# Fitting a minibinder to a charged site on a MarR family regulator

A surface rich in arginine, lysine and glutamine poses a chemical problem: its long, flexible side chains are already well served by water, and a binder must compensate for the water it displaces. The target here, a MarR family transcriptional regulator from Alphaproteobacteria, presented such a surface across a helix and the neighbouring strands and loops.

Target sequence: MTDLSTDSLPDGKRDRQGDVGEPKNNAPAPAYLDDEELIQSIEMLFYAYRDFTSDPDEILKNYGFGRAHHRAVHFIGRNPGMTVAELLTILKVTKQSLSRVLSQLVAEEYVRQVQGSRDRRQRLLYLTDKGEILFEKLSGPQKARIAKAYRNAGAEAVAGYRKVLADLLNADEREGVLRSVERS

Starting minibinder sequence: GLTKEQTEEIVEVLRKINMSIQNALDNLYEWLEEKGLLPEPIDDLIEDAMGAAIYAFQDLVDAYRAQ

Co-folded model of the target and the binder:
Amino acid sequence: MTDLSTDSLPDGKRDRQGDVGEPKNNAPAPAYLDDEELIQSIEMLFYAYRDFTSDPDEILKNYGFGRAHHRAVHFIGRNPGMTVAELLTILKVTKQSLSRVLSQLVAEEYVRQVQGSRDRRQRLLYLTDKGEILFEKLSGPQKARIAKAYRNAGAEAVAGYRKVLADLLNADEREGVLRSVERS
Amino acid sequence: GLTKEQTEEIVEVLRKINMSIQNALDNLYEWLEEKGLLPEPIDDLIEDAMGAAIYAFQDLVDAYRAQ
Repeated sequence: MTDLSTDSLPDGKRDRQGDVGEPKNNAPAPAYLDDEELIQSIEMLFYAYRDFTSDPDEILKNYGFGRAHHRAVHFIGRNPGMTVAELLTILKVTKQSLSRVLSQLVAEEYVRQVQGSRDRRQRLLYLTDKGEILFEKLSGPQKARIAKAYRNAGAEAVAGYRKVLADLLNADEREGVLRSVERS
Repeated sequence: GLTKEQTEEIVEVLRKINMSIQNALDNLYEWLEEKGLLPEPIDDLIEDAMGAAIYAFQDLVDAYRAQ
């Protein structure tokens, strides 16, 4: 489980040491930026992530797989022909860790590895038909949970939610990640 | 020719062999890394060997199923 804690957000208070000429905005910060509200949002992200990521666990257990297998199947399915190097970049795991997962997925014929025609050192990854079935089984419960939440929240809340999620991404990766997500 | 049953029996043997090769190379990698004996050229060769074993597994499975 990735650590979700953060302590980098200041209260936004301003020091008024003796400078008369500078205009100041003395309005209080919006309530959603106070310290308690930010801490609550940190915890909400944790609990939502915990529950969301648990949905496919029972299915994965039936295959002898874990969350690492799920993530590999998901991104290969979304990016047919992606390289092992590209998958490592997305997952931010060690080469050895991913190799163990991919070896099992290939051996059990959920994933097929193809040699790159332009660069024969590249290992291109595709889901097999069996892998596509697993992808759908794993994503189904998660899509249902998201759909129910979206239905209850409504379009305006969904748009705001997606905007906040985008702003939480690391700034140097944000545009690349969003392009990748939208290209399926 | 080969029956469907014979073919799948062979495929199961090939799967086990491939997993044994992957496990052996992973164990070698882990041992070398713990000892600090895994410079980049050797790391790359082990990765290449694991990939080559996968290609061989897939090619053999395809060949037997085409019979």

All structures and effects on binding were computed rather than measured, and should be read as plausible estimates. Each candidate was made from the incumbent, the best design at that point, and compared with it. Residues numbered up to 67 belong to the binder, and all higher numbers to the target.

## The target's helix and strand edge

The first candidate changed Asp26 to Lys in the binder's first helix. The aspartate had hydrogen-bonded to the target's Gln96 and formed a salt bridge with Arg100. Once this change was made, the predicted interaction was undermined, and the starting design stayed. The candidate could not be placed reliably, but a positive charge beside Arg100 would plausibly be repelled.

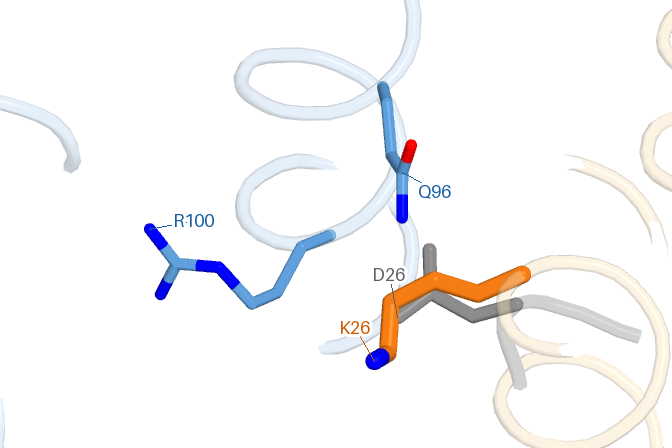
Asp26 to Lys is shown near Gln96 and Arg100, with the old side chain gray, the new one orange and the target's residues blue. Each close-up shows one of several predicted models, with close polar atoms joined by dashes; some don't hold up in repeat predictions, and the text doesn't count them.

Next came Arg15 to Thr with Gln58 to Lys. Arg15, in the first helix, had paired with the target's Glu109 and hydrogen-bonded to the Ala107 backbone. Gln58, in the second, had rested against the strand residues Arg112 and Gln113, hydrogen-bonding to the latter's backbone. This variant was predicted to be strongly affinity-lowering. No dependable binding geometry emerged, and either change could have been responsible.

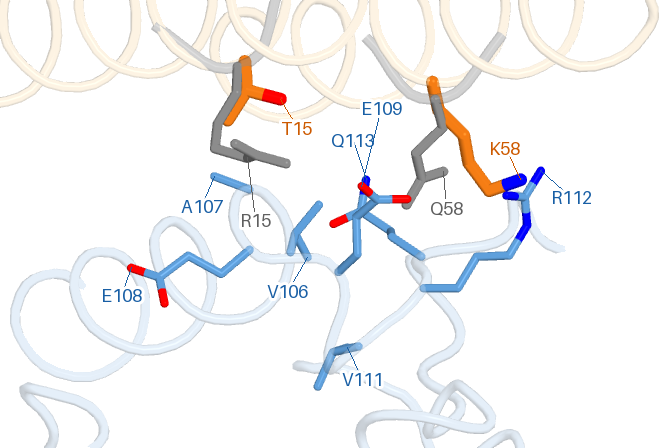
Arg15 to Thr and Gln58 to Lys are laid onto the earlier design's pose, near target Ala107, Glu109, Arg112 and Gln113.

Gln58 to Asn, made alone, shortened the side chain that had reached the Gln113 backbone. The computed consequence was greatly weakened binding, with no trustworthy placement. Asparagine keeps the amide but has one methylene fewer, so reach probably mattered: a backbone group held in a strand can hardly move to meet a shorter partner.

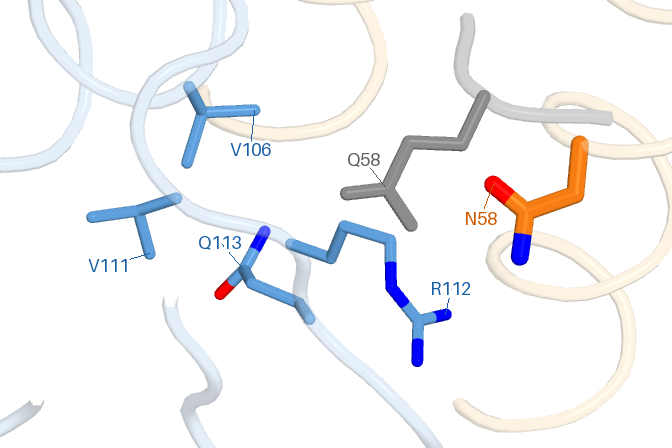
Gln58 to Asn is shown with target Val106, Val111, Arg112 and Gln113.

## The salt bridges around the site

One candidate combined Asp26 to Asn, Glu30 to Gln, Gly51 to Tyr and Arg65 to Phe. Both acids had paired with the target's Arg100, the Gly51 backbone had hydrogen-bonded to Gln113, and Arg65 had paired with Glu109. With these changes made, the modelled interaction was severely undermined. The geometry was uncertain, so the loss of charge pairs could not be separated from possible crowding by the tyrosine.

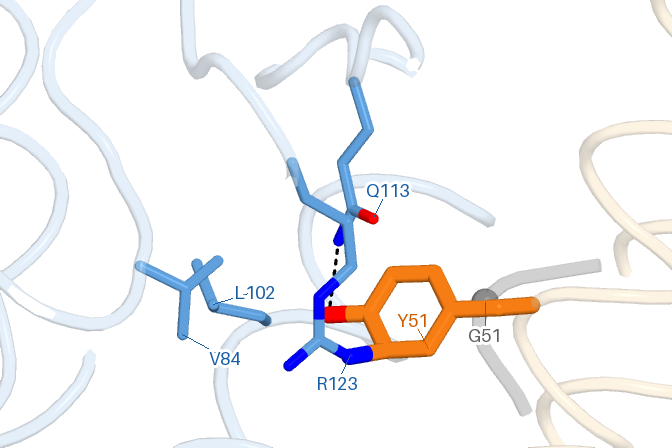
Gly51 to Tyr is shown among target Val84, Leu102, Gln113 and Arg123.

Asp43 to Pro replaced an acid early in the second helix that had formed a salt bridge with the target's Lys95. The variant was predicted to be affinity-lowering. Proline made no lasting contact, although the binder's Tyr55 gained a hydrogen bond to the Gln122 backbone. That gain apparently did not repay the lost charge pair or any strain from proline.

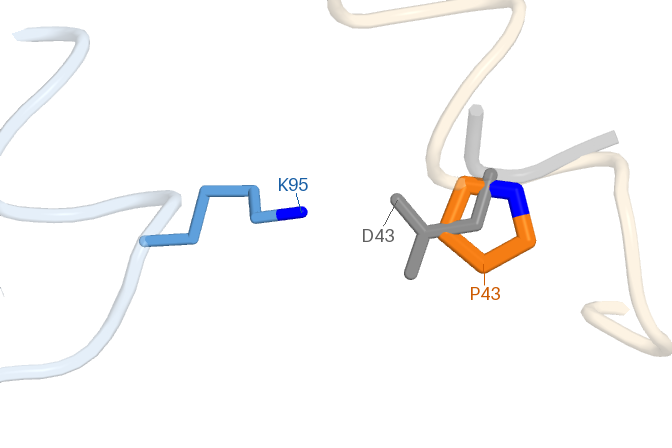
Asp43 to Pro is shown beside target Lys95.

## The middle of the binder's second helix

Met50 to Lys came with Gln58 to Ile. The methionine had only grazed the target's Ser99 and Ser103, while the glutamine had held the Gln113 backbone. The predicted consequence was much weaker binding, without a reliable model of the complex. Isoleucine's side chain cannot hydrogen-bond, which could explain the result, and the lysine's own effect remained unknown.

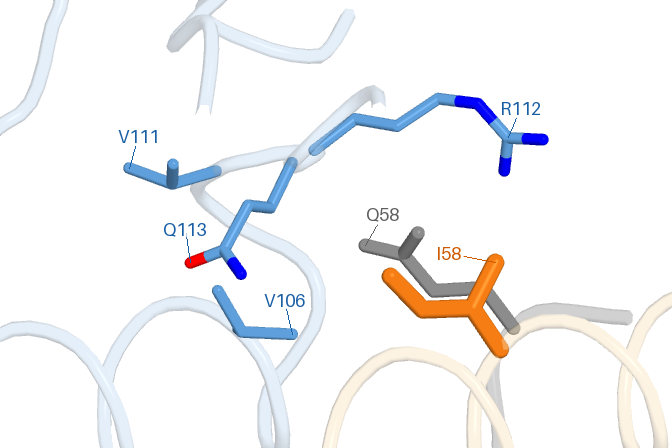
Gln58 to Ile is shown with target Val106, Val111, Arg112 and Gln113.

Another candidate carried Glu30 to Tyr, Asp48 to Arg, Phe57 to Tyr and Gln58 to Met. The acids had paired with the target's Arg100 and Arg121 respectively, Phe57 had covered Val106 and Ala107, and Gln58 had bonded to the strand. Once these changes were made, the expected interaction was greatly undermined, and the binder's position was unclear. Arginine facing Arg121 and the missing amide at position 58 were both plausible causes.

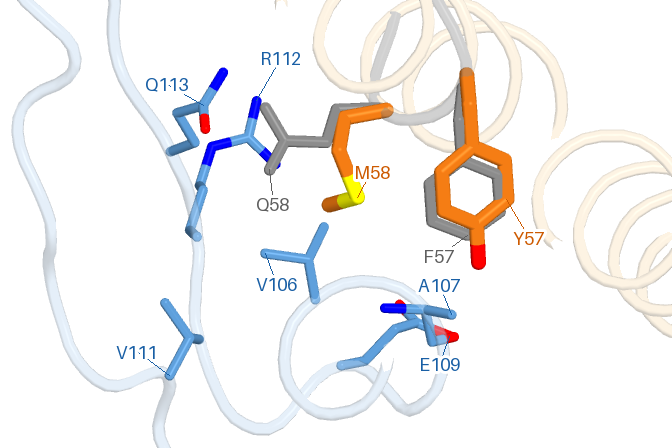
Gln58 to Met and Phe57 to Tyr are laid onto the earlier design's pose, near target Val106, Ala107, Arg112 and Gln113.

Glu47 to Gln, Met50 to Asn, Ile54 to Leu and Gln58 to Ala followed. Glu47 had lain against the target's Lys95 and paired with Arg123, Met50 had brushed the serines, Ile54 had touched Val106 and Gln113, and Gln58 had met Arg112 and Gln113. This variant was computed to be strongly affinity-lowering. Its contacts could not be trusted, though removing both a charge and the strand-binding amide offered a likely explanation.

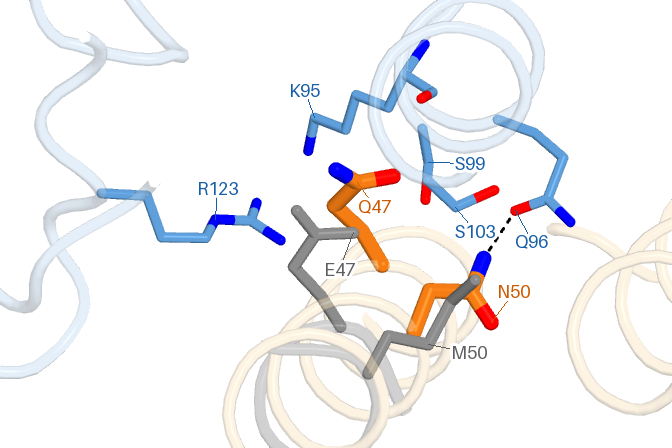
Glu47 to Gln and Met50 to Asn are shown with target Lys95, Gln96, Ser99, Ser103 and Arg123.

Phe57 to Met with Gln58 to Ile altered neighbours that had contacted the target's helix, at Val106 and Ala107, and its strand, at Arg112 and Gln113. The modelled consequence was far weaker binding, and the starting design remained the incumbent. No clear arrangement emerged. Every candidate lacking Gln58 had fared badly, so this one said little about whether position 57 needed a ring.

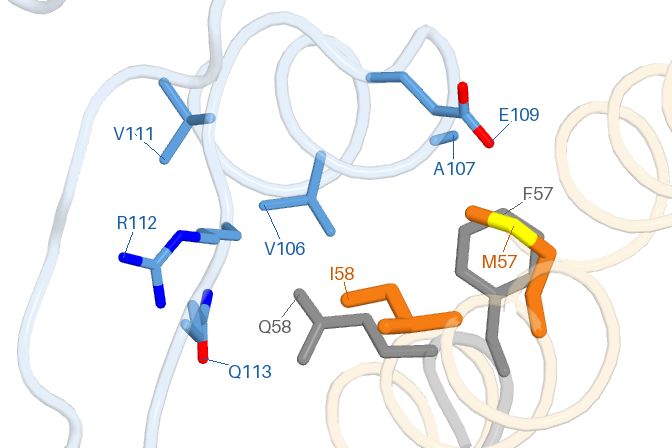
Phe57 to Met and Gln58 to Ile are shown near target Val106, Ala107, Arg112 and Gln113.

Gly51 to Asp added a side chain where only the binder's backbone had hydrogen-bonded to the target's Gln113. Once it was made, the predicted interaction was greatly strengthened, and this candidate became the incumbent. Asp51 hydrogen-bonded to Gln113 and lay against Arg123 in a salt bridge. The binder's Tyr55 also gained a hydrogen bond to Gln113, while Gln58 stopped resting on that residue but kept its backbone bond. Because the change came alone, it earned the credit, probably by bringing a short acid within reach of both an arginine and an amide.

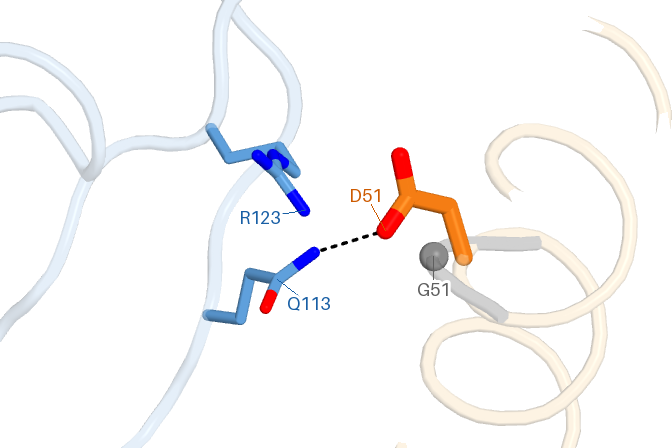
Gly51 to Asp is shown with target Gln113 and Arg123.

## The patch around Gln96 and Arg100

Asp26 to Ile and Tyr29 to Ala were made together in the first helix. Asp26 had hydrogen-bonded to the target's Gln96 and paired with Arg100, and Tyr29 had leaned on Gln96. The variant was predicted to be affinity-enhancing, and both changes were carried forward. Ile26 nestled against Gln96, Ser99 and Arg100, while Ala29 scarcely reached Gln96. The binder's Asn27 and Glu33 gained hydrogen bonds to Arg100 and Gln96 respectively.

Neither change was isolated. Still, long polar side chains have hydrocarbon stems that isoleucine can cover, and an exposed salt bridge may have been dispensable while Glu30 still paired with Arg100.

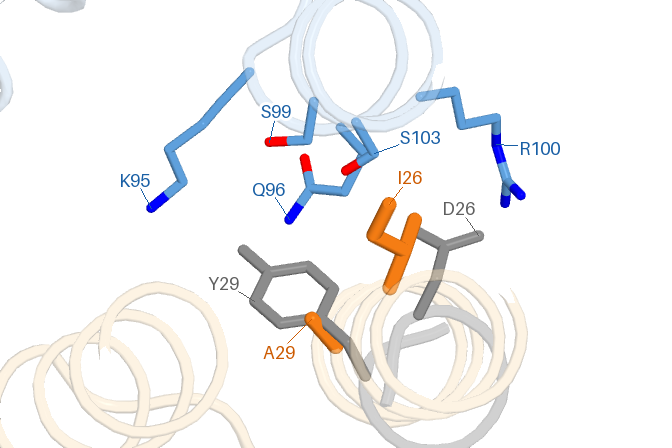
Asp26 to Ile and Tyr29 to Ala are shown near target Gln96, Ser99 and Arg100.

## The surface around Gln113

Tyr55 to Asp was paired with Gln58 to Val. Tyr55 had stretched across the target's Gln113, Val114 and Gln115, hydrogen-bonding to Gln113, while Gln58 had touched Arg112 and bonded to the Gln113 backbone. The expected consequence was greatly weakened binding. No secure placement was found, but these shorter side chains probably could neither cover the strand nor bond to its edge.

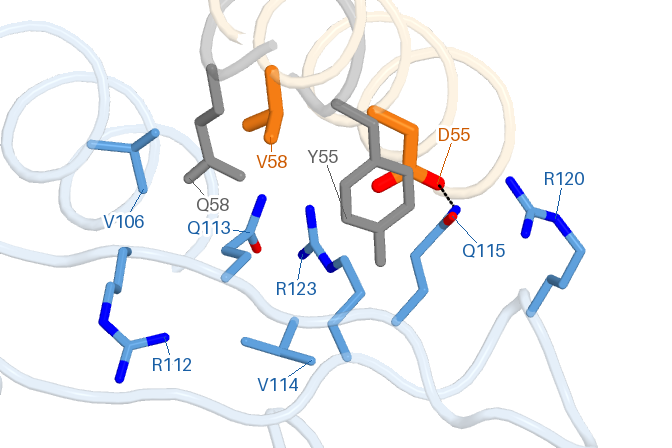
Tyr55 to Asp and Gln58 to Val are shown along target Arg112, Gln113, Val114 and Gln115.

Ile26 to Asp with Gln58 to His replaced the residue lying against the target's Gln96, Ser99 and Arg100 and the one holding the strand edge. With both made, the computed interaction was severely undermined. Asp26 now hydrogen-bonded to Ser99 without regaining its salt bridge, and the binder's Glu30 and Glu33 lost their contacts with Gln96. His58 kept both the Arg112 contact and the backbone hydrogen bond. The losses around Gln96 may have contributed, while any cost of histidine was not evident from its contacts.

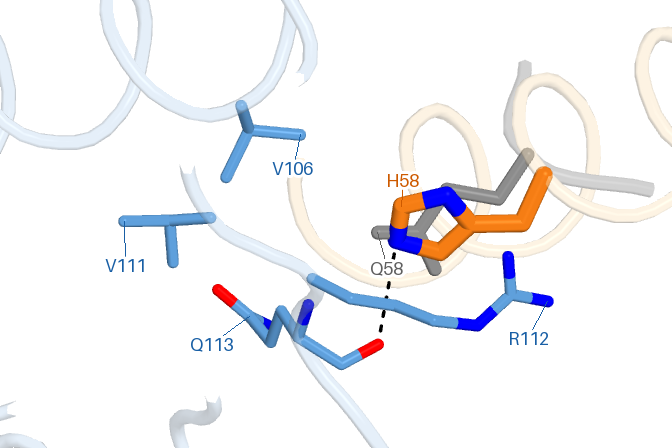
Gln58 to His is shown with target Val106, Val111, Arg112 and Gln113.

The next candidate combined Leu38 to Met, Asp51 to Leu, Ile54 to Leu and Arg65 to Gln. Leu38, in the binder's loop, had made no consistent target contact. Asp51 had engaged Gln113 and Arg123, Ile54 had touched Val106 and Gln113, and Arg65 had paired with Glu109. The variant was predicted to be strongly affinity-lowering and could not be positioned with confidence. Losing Asp51 was the leading suspect, given its earlier effect alone, but the other changes could not be cleared.

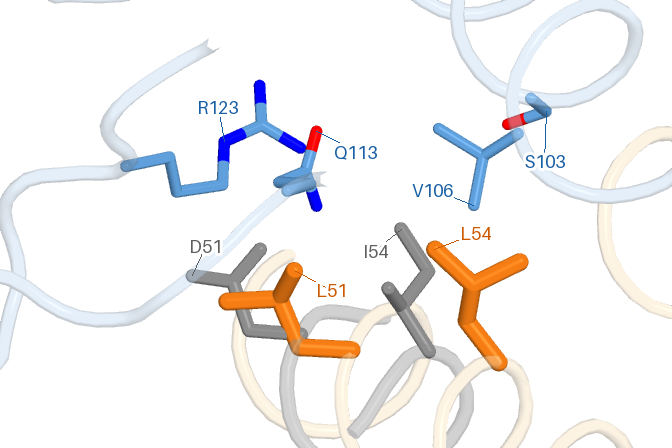
Asp51 to Leu and Ile54 to Leu are shown with target Ser103, Val106, Gln113 and Arg123.

Val11 to Ile, Glu30 to Asp, Ala56 to Tyr and Gln58 to Ile came together. Val11 had skimmed the target's Glu109, Glu30 had touched Gln96 and paired with Arg100, Ala56 had lacked a regular partner, and Gln58 had held the strand. The modelled consequence was much weaker binding. Although the geometry was unresolved, the result agreed with the other candidates carrying Ile58.

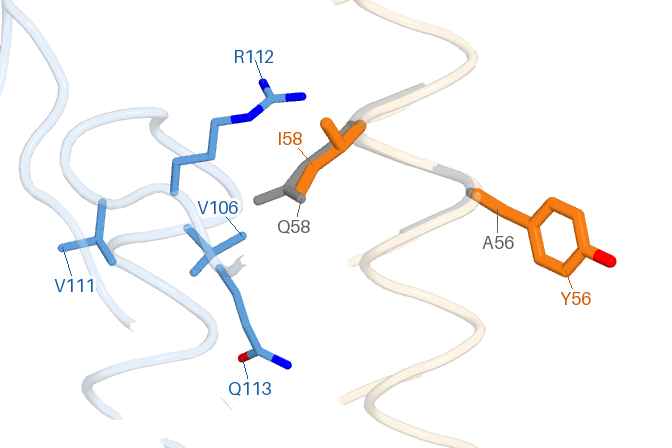
Gln58 to Ile and Ala56 to Tyr are laid onto the earlier design's pose, near target Val106, Val111, Arg112 and Gln113.

## The helix face from Ser103 to Ala107

One candidate made Asn18 to Phe, Met19 to His, Asn27 to Tyr and Tyr55 to Leu. Asn18 had just reached the target's Ala107, Met19 had covered Ser103, Gln104 and Ala107, Asn27 had bonded to Arg100, and Tyr55 had spanned Gln113 to Gln115. Once these changes were made, the predicted interaction was greatly undermined, and the incumbent stayed.

Phe18 settled onto Ser103, Val106 and Ala107. However, His19 lost Ser103, Tyr27 found no stable partner, Leu55 retained only Gln115, and the binder's Arg15 lost contact with Glu108. These losses presumably outweighed anything the ring at position 18 offered.

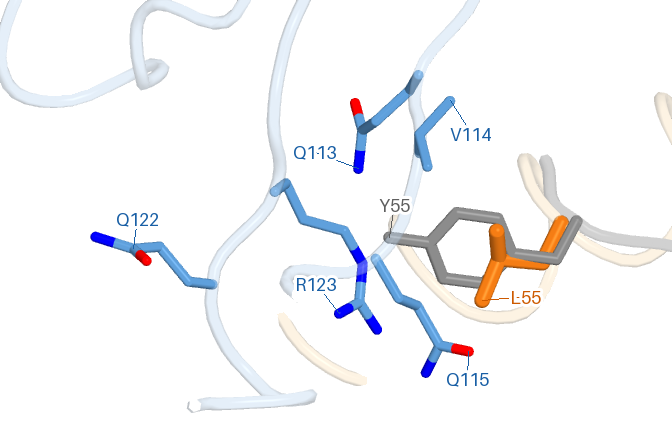
Tyr55 to Leu is shown with target Gln113, Val114, Gln115, Gln122 and Arg123.

Another made Asn18 to Tyr, Gln22 to Met, Met50 to Lys and Ile54 to Thr. Asn18 had grazed the target's Ala107, Gln22 had hydrogen-bonded to Ser103, Met50 had brushed Ser99 and Ser103, and Ile54 had touched Val106 and Gln113. This variant was computed to be affinity-enhancing and became the incumbent.

Tyr18 covered Ser103, Val106 and Ala107, and Lys50 hydrogen-bonded to Gln96 and Ser99. Met22 still rested on Ser103, while Thr54 kept only Gln113. The target's Gln96 gained contacts with Ala29 and Glu47 but lost those with Ile26 and Glu33, and Arg15 again left Glu108. Fuller use of the marginal positions 18 and 50 plausibly explained the gain, though no single change could be credited.

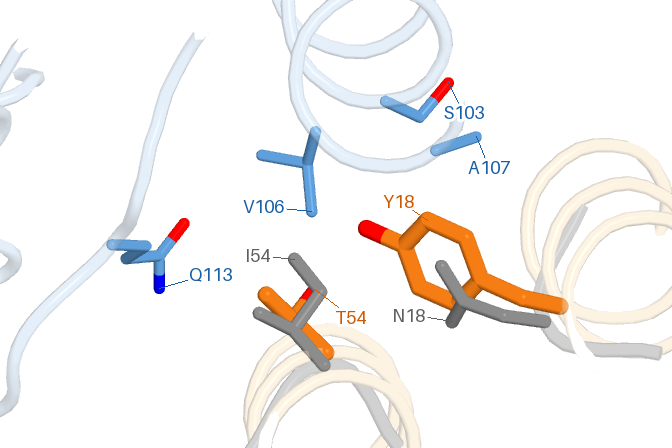
Asn18 to Tyr and Ile54 to Thr are shown with target Ser103, Val106, Ala107 and Gln113.

## The whole interface

That last incumbent was the best design overall, predicted to bind far better than the start. It carried Tyr18, Met22, Ile26, Ala29, Lys50, Asp51 and Thr54.

Final sequence: GLTKEQTEEIVEVLRKIYMSIMNALINLAEWLEEKGLLPEPIDDLIEDAKDAATYAFQDLVDAYRAQ

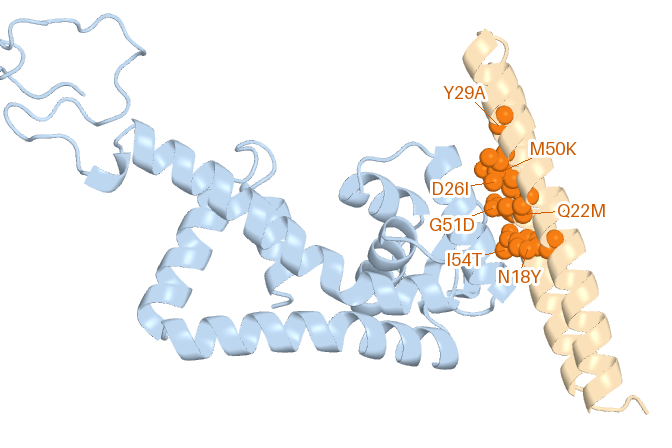
The final complex is shown with the target pale blue, the binder pale orange and the side chains that differ from the start as orange spheres.

Along the target's strands, the predictions favored a short acid at binder position 51, facing Gln113 and Arg123, and glutamine at 58, reaching the Gln113 backbone. Single changes supported both. Tyrosine at 55, lying along the strand, had support only from combined changes.

Against the target's helix, the favored design placed aromatic rings at 18 and 57 over Val106 and Ala107, nonpolar side chains at 19, 22 and 26, and a long hydrogen-bond donor at 50, although none of these was shown to help on its own. Complementary charges surrounded them: binder acids at 30, 43, 44, 47, 48 and 62 faced the target's lysine and arginines, while Arg15 and Arg65 met Glu109.

The predictions argued against lysine at 26 beside Arg100, proline in place of the acid at 43, and, most consistently, shortening or otherwise replacing Gln58.